Student: The target is protein disulfide-isomerase, possibly a single domain of it: MRFLGILWSPEIIELTTQNFGTTIRSHRHLLVNFYSPKCKYCKQFEPEYEKVAYALRKREPPVPVAKINATVEGTIAAEQGIDRYPTVKLFKTTIAIRYDGPKDATHLLQWLEKRIPN

The starting design is a minibinder of 76 residues: NKKRLLFMILNAAGVLEYDTDLDEEAVNEIPNLSPEQKARVRAIIKKYKGKNLRDDAVHRALRRELRALVAEFMAQ

Computed backbone of the complex, before any changes:
């Protein structure tokens, strides 16, 4: 993992049963990655997701970025209708929008720009 | 509910990871299914063992069959 010049650790929130509801409600926009630690595509996506987190942190206001281990948080994953890993959703207060595009930073950021107005 | 049962099946059998060997026997541990219902789920999963789950069409077909079966179970 390359060390970024302005980041010592990108802030990606780990969601659990304890903080899922409050974190969703505390932000106008929250990007969430539902993942499995044993999933090969999830591991390949990690550095791309970190790039997205870095870019969203630089916005005004910053857009928080989170992840949730769906194999541990099965009740949340089931309620959210997760049927493959990784699954990325943008939470906008009362709704969640699933990202169905390529799992890379460029496409995900382009998708987000259309859905998070300045 | 239907979403929870479907997730339990997908997660137990290894469907969600794409790239793991499917495990139809893990279905036996799912609560609130009859032995007959478990056998039907195992049969669908077994049909897809050895297929390339990285192919989106294959993965969608498996999920579609399991979703339909769960809907049938919940309608009983």
């Amino acid at each position: 993992m390359r060390f970024l010049g302005i980041l010592w650790s990108p802030e990606i929130i780990e969601l659990t049963t304890q903080n899922f509801g409050t974190t969703i409600r505390s932000h106008r926009h929250l990007l969430v990655n539902f993942y499995s630690p044993k999933c090969k595509y999830c591991k390949q996506f990690e550095p791309e997701y970190e790039k997205v987190a870095y870019a969203l942190r630089k916005r005004e206001p910053p857009v928080p970025v989170a992840k949730i281990n769906a194999t541990v948080e099965g009740t949340i994953a089931a309620e959210q209708g997760i049927d493959r890993y990784p699954t990325v959703k943008l939470f906008k207060t009362t709704i969640a929008i699933r990202y169905d595009g390529p799992k890379d930073a460029t496409h995900l950021l382009q998708w987000l720009e259309k859905r998070i107005p300045n | 509910n239907k979403k929870r049962l479907l997730f339990m099946i997908l997660n137990a059998a290894g469907v969600l990871e794409y790239d793991t060997d499917l495990d139809e026997e893990a279905v036996n541990e799912i609560p609130n299914l009859s032995p007959e219902q478990k056998a039907r789920v195992r049969a669908i999963i077994k049909k897809y063992k050895g297929k390339n789950l990285r192919d989106d069409a294959v993965h969608r077909a498996l999920r579609r069959e399991l979703r339909a079966l769960v809907a049938e179970f919940m309608a009983q």

How does it sit on the target?

Tutor: All the structures here, and the effect of every substitution, are computed predictions rather than measurements. On the binder's first helix, Arg4 lies against target Ala78, Phe7 covers target Gly74, Ala77, Ala78 and Ile82, and Leu10 meets target Asp83.

In the following loop, Leu16 rests along target Asp83, Arg84 and Tyr85, sharing a backbone hydrogen bond with that tyrosine. Binder Glu17 hydrogen-bonds to target Ser36, and binder Tyr18 to target Arg84. Binder Asp19 and Arg54 touch target Lys40 and Tyr41, respectively. From the binder's fourth helix, Arg63 and Arg67 form salt bridges with target Asp83.

Student: Is Asp19Trp in the binder harmful or helpful to the complex?

Tutor: Harmful, by prediction. The loop aspartate lies against target Lys40, whose charge complements it. With tryptophan, the binder cannot be placed reliably, so there are no new contacts to interpret. Lost charge or added bulk could be responsible. The starting sequence remains the working design.

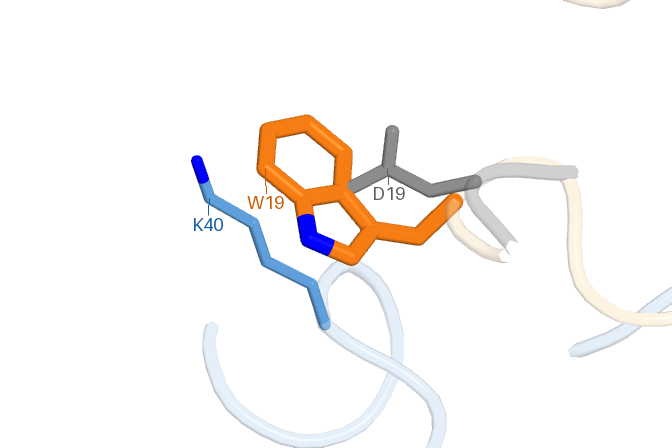
Asp19Trp beside target Lys40, with the old side chain in gray, the new one in orange and the target in blue. The close-ups each come from a single predicted structure, whose polar contacts are dashed; the text follows the consensus of the predictions, so the two can differ.

Student: What is the binding consequence of Leu16Pro?

Tutor: Predicted binding is essentially unaltered, and leucine stays. Proline keeps the loop's contacts with target Asp83, Arg84 and Tyr85, including the backbone hydrogen bond. Since proline has no amide hydrogen to donate, that bond presumably uses its carbonyl. Another compact, nonpolar residue seems to fit here.

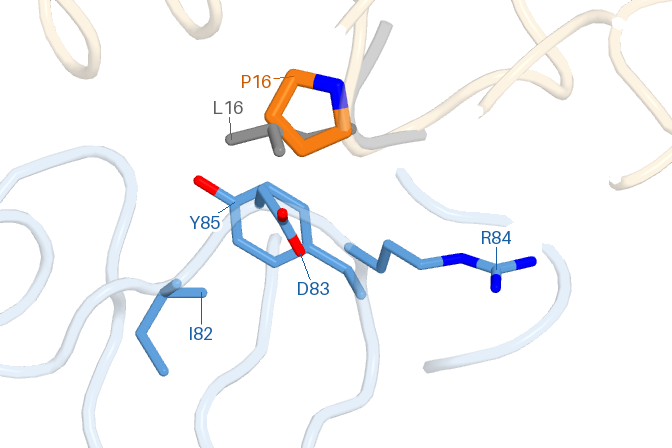
Leu16Pro with target Ile82, Asp83, Arg84 and Tyr85.

Student: Would Arg4Leu bind more weakly than the working design, or more strongly?

Tutor: More strongly, the prediction says. Both side chains reach from the first helix to target Ala78, and binder Lys3 now touches that alanine too. A methyl group offers nothing to a positive charge, so leucine is plausibly the better partner. Arg4Leu enters the working design.

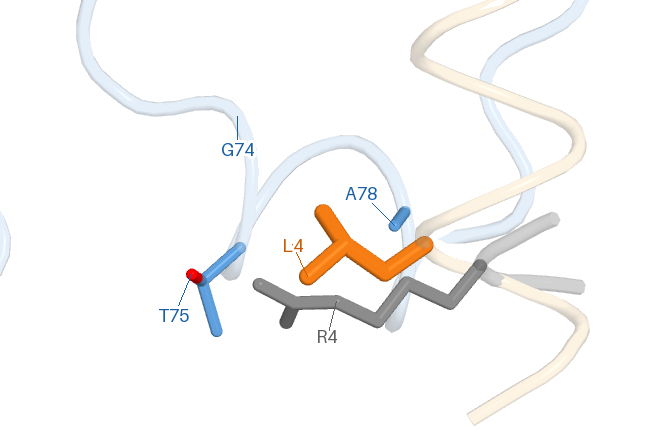
Arg4Leu with target Gly74, Thr75 and Ala78.

Student: Does Tyr18Glu harm or help the complex?

Tutor: It is predicted to help. The loop tyrosine touches target Tyr41 and hydrogen-bonds to target Arg84. Glutamate gives up the former contact and makes a salt bridge with the arginine, which also gains a hydrogen bond from binder His59. Pairing the charges probably outweighs the lost ring contact. Tyr18Glu is carried forward.

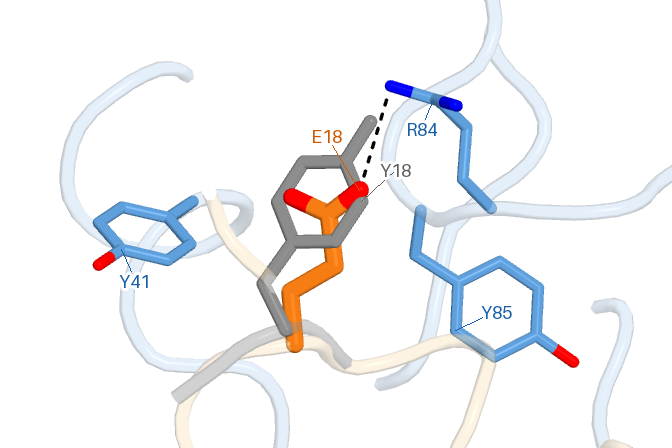
Tyr18Glu with target Tyr41, Arg84 and Tyr85.

Student: Summarise what Asn11Leu does to binding.

Tutor: It reduces predicted binding. In the working design, this first-helix asparagine hydrogen-bonds to target Tyr85. Leucine's side chain cannot do so, and only grazes target Thr71 and Tyr85. Binder Lys3 shifts from target Ala78 to Glu79, and binder Arg67 gains a salt bridge to target Asp83, apparently without making up the loss. Asparagine stays.

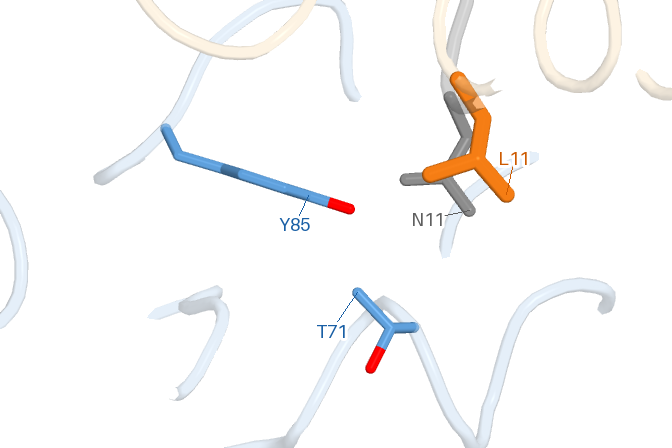
Asn11Leu with target Thr71 and Tyr85.

Student: Would His59Tyr make binding weaker or stronger?

Tutor: Much weaker, as modelled. Histidine, on the fourth helix, lies against target Arg84 and hydrogen-bonds to it. Tyrosine still touches the arginine but bonds to the backbone of target Asp83 instead. Meanwhile, binder Leu16 loses contact with target Arg84, and binder Arg63 loses its salt bridge. The larger ring may unsettle this whole patch, and histidine is kept.

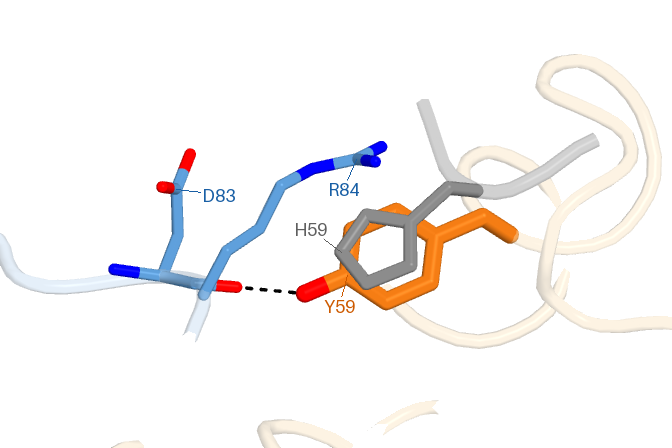
His59Tyr with target Asp83 and Arg84.

Student: Is Arg54Tyr harmful or helpful?

Tutor: Harmful in the prediction, so arginine remains. This loop residue rests on target Tyr41 and, in the working design, hydrogen-bonds to it. Tyrosine preserves the contact without the bond. The hydrogen bonds from binder Asn11 to target Tyr85 and from binder His59 to target Arg84 also disappear, suggesting a cost spread over several polar contacts.

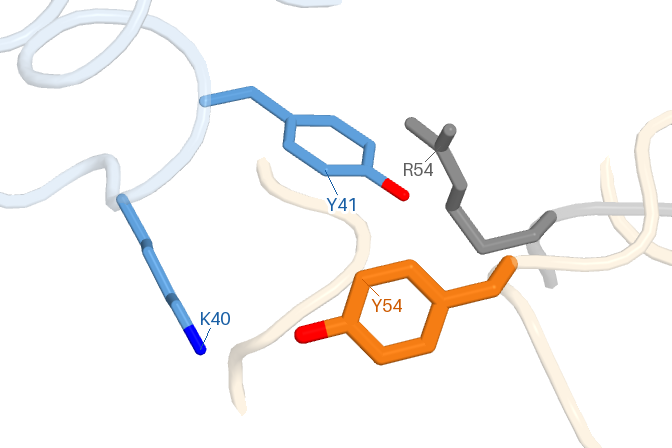
Arg54Tyr with target Lys40 and Tyr41.

Student: What does Leu10Phe mean for binding?

Tutor: Reduced binding is expected. In the current working design, this first-helix leucine makes no consistent contact with the target, and phenylalanine merely brushes target Ile82. Binder Asn11 moves its hydrogen bond from target Tyr85 to the backbone of target Thr71, and binder His59 packs less against target Arg84. The ring may disturb its neighbours while adding little. Leucine is retained.

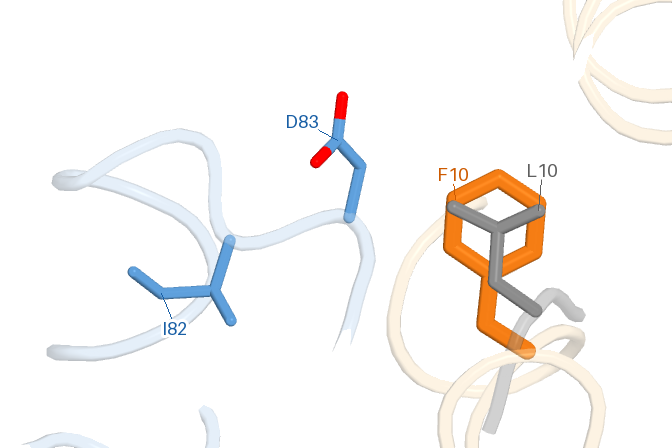
Leu10Phe with target Ile82 and Asp83.

Student: Would the Glu17Gly candidate bind more weakly or more strongly?

Tutor: Probably neither; the predictions are roughly equal. Glutamate hydrogen-bonds to target Ser36 and lies against target Cys39 and Tyr85, whereas glycine makes only glancing contacts. The contacts do not explain why that loss costs so little, though it suggests this loop side chain is dispensable. The working design keeps glutamate.

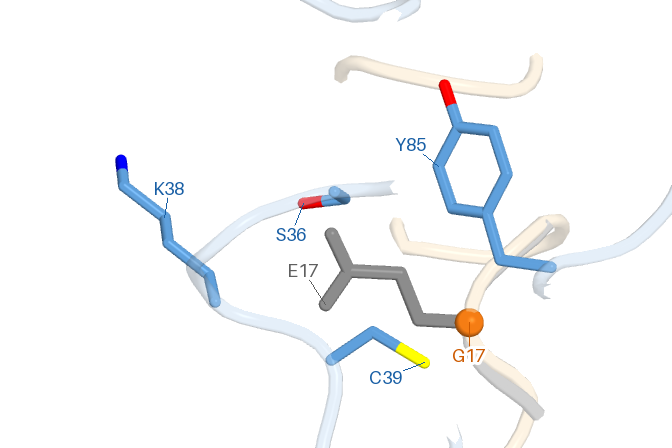
Glu17Gly with target Ser36, Lys38, Cys39 and Tyr85.

Student: Does Leu16Trp help the complex or harm it?

Tutor: It is predicted to do great harm. Leucine fits along target Asp83, Arg84 and Tyr85, where the two backbones meet. The tryptophan candidate has no dependable bound arrangement, so its contacts are unknown. Since proline is tolerated, excess size is a reasonable guess. Leucine stays.

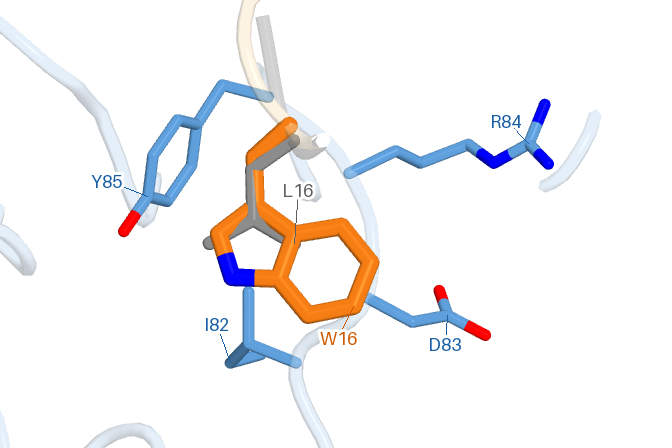
Leu16Trp with target Ile82, Asp83, Arg84 and Tyr85.

Student: Sum up the effect of Lys3Tyr on binding.

Tutor: Computed binding falls. Lysine, early in the first helix, rests against target Ala78, which tyrosine hardly reaches. Binder His59 also loses its packing against target Arg84. A flexible chain may settle onto this surface more easily than a rigid ring, and lysine is kept.

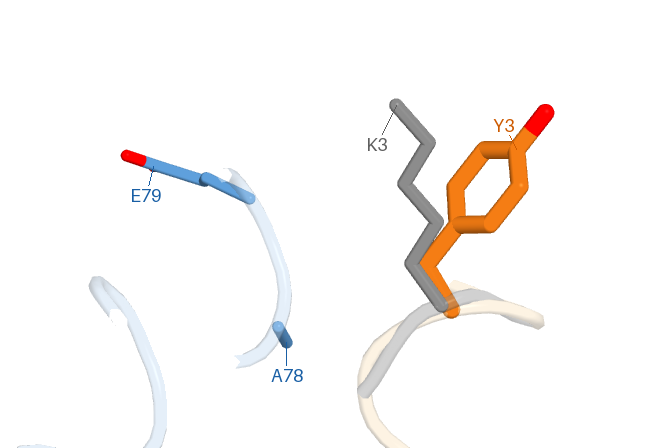
Lys3Tyr with target Ala78 and Glu79.

Student: Would Leu16Tyr bind more weakly than the working design, or more strongly?

Tutor: Far more weakly, by prediction. Tyrosine keeps leucine's partners and the backbone hydrogen bond to target Tyr85. Elsewhere, however, binder Lys3 and Leu4 both leave target Ala78, and binder His59 switches its hydrogen bond from target Arg84 to the backbone of target Asp83. Making room for a large ring may shift the rest of the binder. The substitution is dropped.

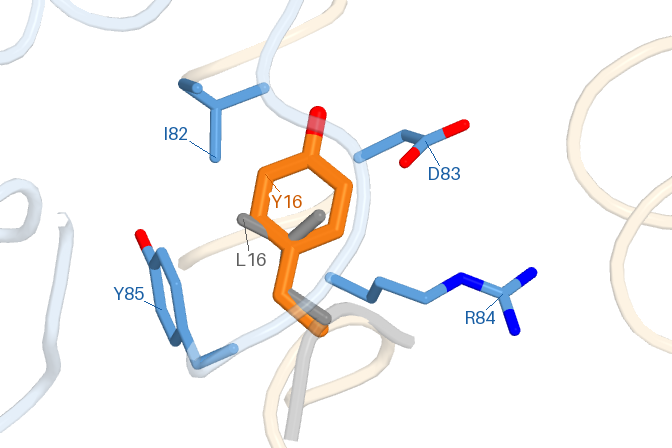
Leu16Tyr with target Ile82, Asp83, Arg84 and Tyr85.

Student: Is Phe7His harmful or helpful to the complex?

Tutor: Harmful, as modelled. Phenylalanine on the first helix covers target Gly74, Ala77 and Ala78, a helical surface of small, nonpolar residues. Histidine covers the same ones and adds a hydrogen bond to the backbone of target Ala70. Burying a polar ring means stripping water from it, a cost the new bond may not repay. Phenylalanine remains.

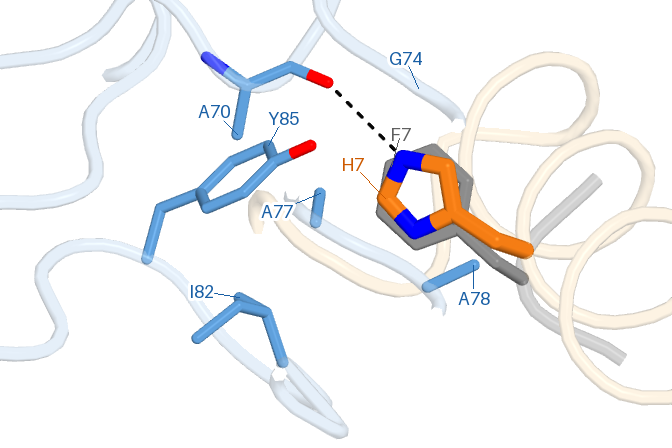
Phe7His with target Ala70, Gly74, Ala77 and Ala78.

Student: What is the binding consequence of Arg63Ile?

Tutor: Greatly enhanced binding is predicted. This fourth-helix arginine forms a salt bridge with target Asp83, but also sits near the positive charge of target Arg84. Isoleucine keeps contact with the aspartate without that repulsion. Binder His59 now also packs against the aspartate and hydrogen-bonds to its backbone.

These gains seem to outweigh the loss of the salt bridge and of other contacts, including binder Asn11's bond to target Tyr85. Binder Lys3 also moves from target Ala78 to Glu79. Arg63Ile joins the working design.

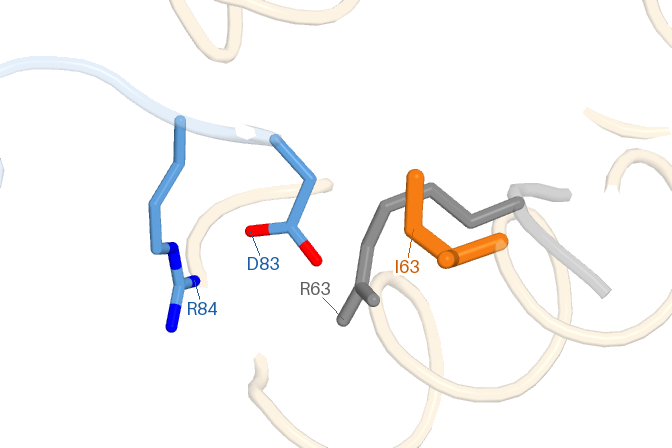
Arg63Ile with target Asp83 and Arg84.

Student: Would Leu4Ile weaken binding or strengthen it?

Tutor: Probably neither, as the two are predicted to be about equal. By now this first-helix leucine only skims target Ala78, while isoleucine rests on target Thr75. Either nonpolar side chain seems adequate, and the working design keeps leucine.

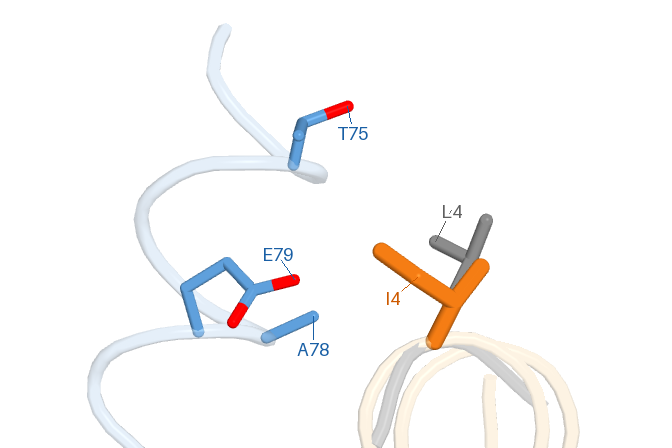
Leu4Ile with target Thr75, Ala78 and Glu79.

Student: Does Leu16Asp harm or help?

Tutor: It is predicted to be very harmful. Aspartate keeps the backbone bond to target Tyr85 and adds another hydrogen bond to that residue, but loses leucine's contact with target Asp83. Next door, binder Glu17 leaves target Cys39. A negative charge is probably a poor replacement for nonpolar packing beside an acidic target residue. Leucine is retained.

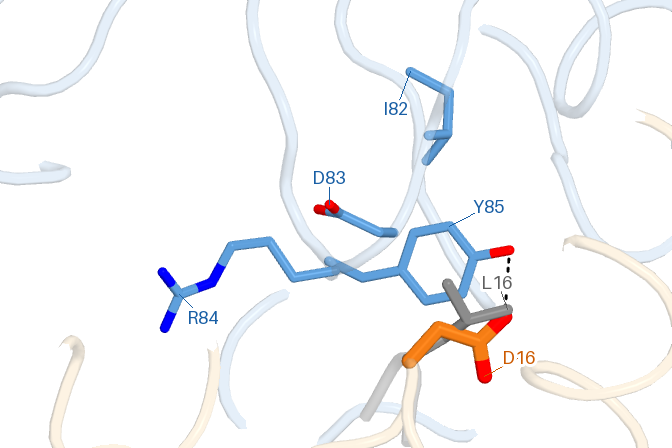
Leu16Asp with target Ile82, Asp83, Arg84 and Tyr85.

Student: Summarise how Ile63Tyr affects binding.

Tutor: Predicted binding drops sharply. Both residues touch target Asp83, but with tyrosine, binder Leu10 loses that same aspartate and binder Lys3 loses target Glu79. New loop contacts with target Arg84 and Lys40 do not appear to compensate. Being uncharged is evidently not enough here, and compact shape probably matters too. Isoleucine stays.

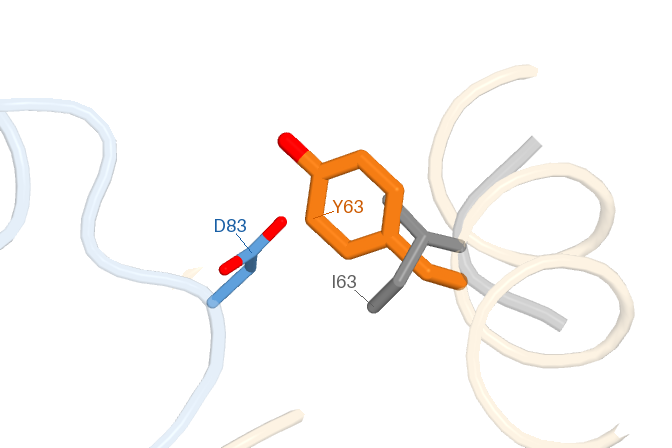
Ile63Tyr with target Asp83.

Student: With Ile63 in the binder, would Leu10Phe make binding weaker or stronger?

Tutor: Much weaker, according to the prediction. Leucine now lies against target Asp83, and phenylalanine does too, but binder His59 loses its packing on that residue. Contacts appear elsewhere, including a salt bridge from binder Arg67 to the same aspartate. As before, the ring may disturb how the histidine sits, and leucine is kept.

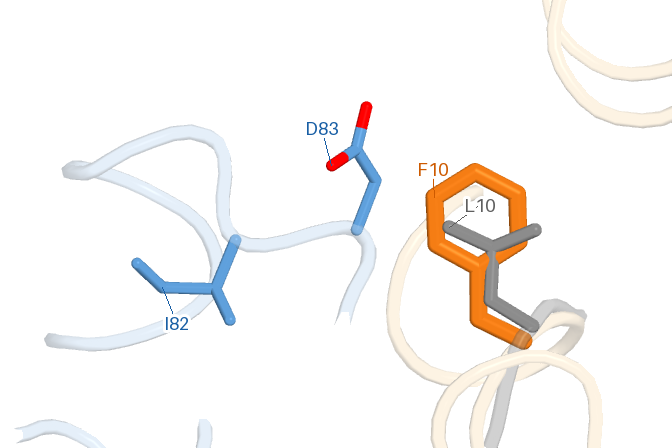
Leu10Phe with target Ile82 and Asp83.

Student: Is Leu10Gln harmful or helpful to the complex?

Tutor: Very harmful, as computed. Glutamine gives up leucine's contact with target Asp83 and scarcely reaches target Ile82. Binder His59 again loses its packing on the aspartate, and binder Lys3 leaves target Glu79. Together with phenylalanine, this suggests that both leucine's shape and its nonpolar character matter. The working design is unchanged.

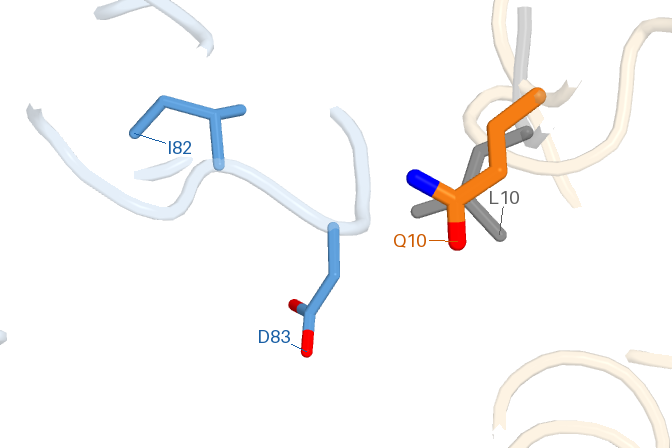
Leu10Gln with target Ile82 and Asp83.

Student: Which design comes out best overall?

Tutor: The one carrying Arg4Leu, Tyr18Glu and Arg63Ile: NKKLLLFMILNAAGVLEEDTDLDEEAVNEIPNLSPEQKARVRAIIKKYKGKNLRDDAVHRALIRELRALVAEFMAQ

It is predicted to bind far better than the starting design, and its interface is modelled with confidence.

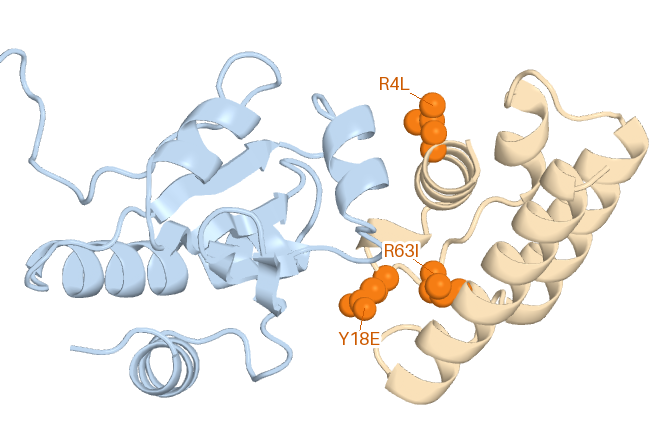
The whole final complex, with the target in pale blue, the binder in pale orange and the side chains changed by Arg4Leu, Tyr18Glu and Arg63Ile as orange spheres.

Student: What does this target want from a binder?

Tutor: The predictions favor a close fit around the target loop of Asp83, Arg84 and Tyr85. Binder Leu10, Leu16 and Ile63 supply compact, nonpolar side chains there, and position 16, which also accepts proline, makes the backbone hydrogen bond. Target Arg84 is best met by opposite charge, with salt bridges from binder Glu18 and Asp56, and with binder His59 alongside.

On the target helix bearing Gly74, Ala77 and Ala78, they favor a nonpolar ring at binder position 7, leucine or isoleucine at 4, and lysine over tyrosine at 3. Binder Arg54, against target Tyr41, and binder Asn11 each do better than the replacement tried, while the side chain at 17 seems to matter little.

The predictions argue against large aromatic residues at binder positions 10, 16 and 63, tyrosine at 59, tryptophan at 19, polar replacements at 7, 10 and 16, and positive charge beside target Arg84. They favor a hydrogen bond or salt bridge only when the surrounding packing and charges suit it too.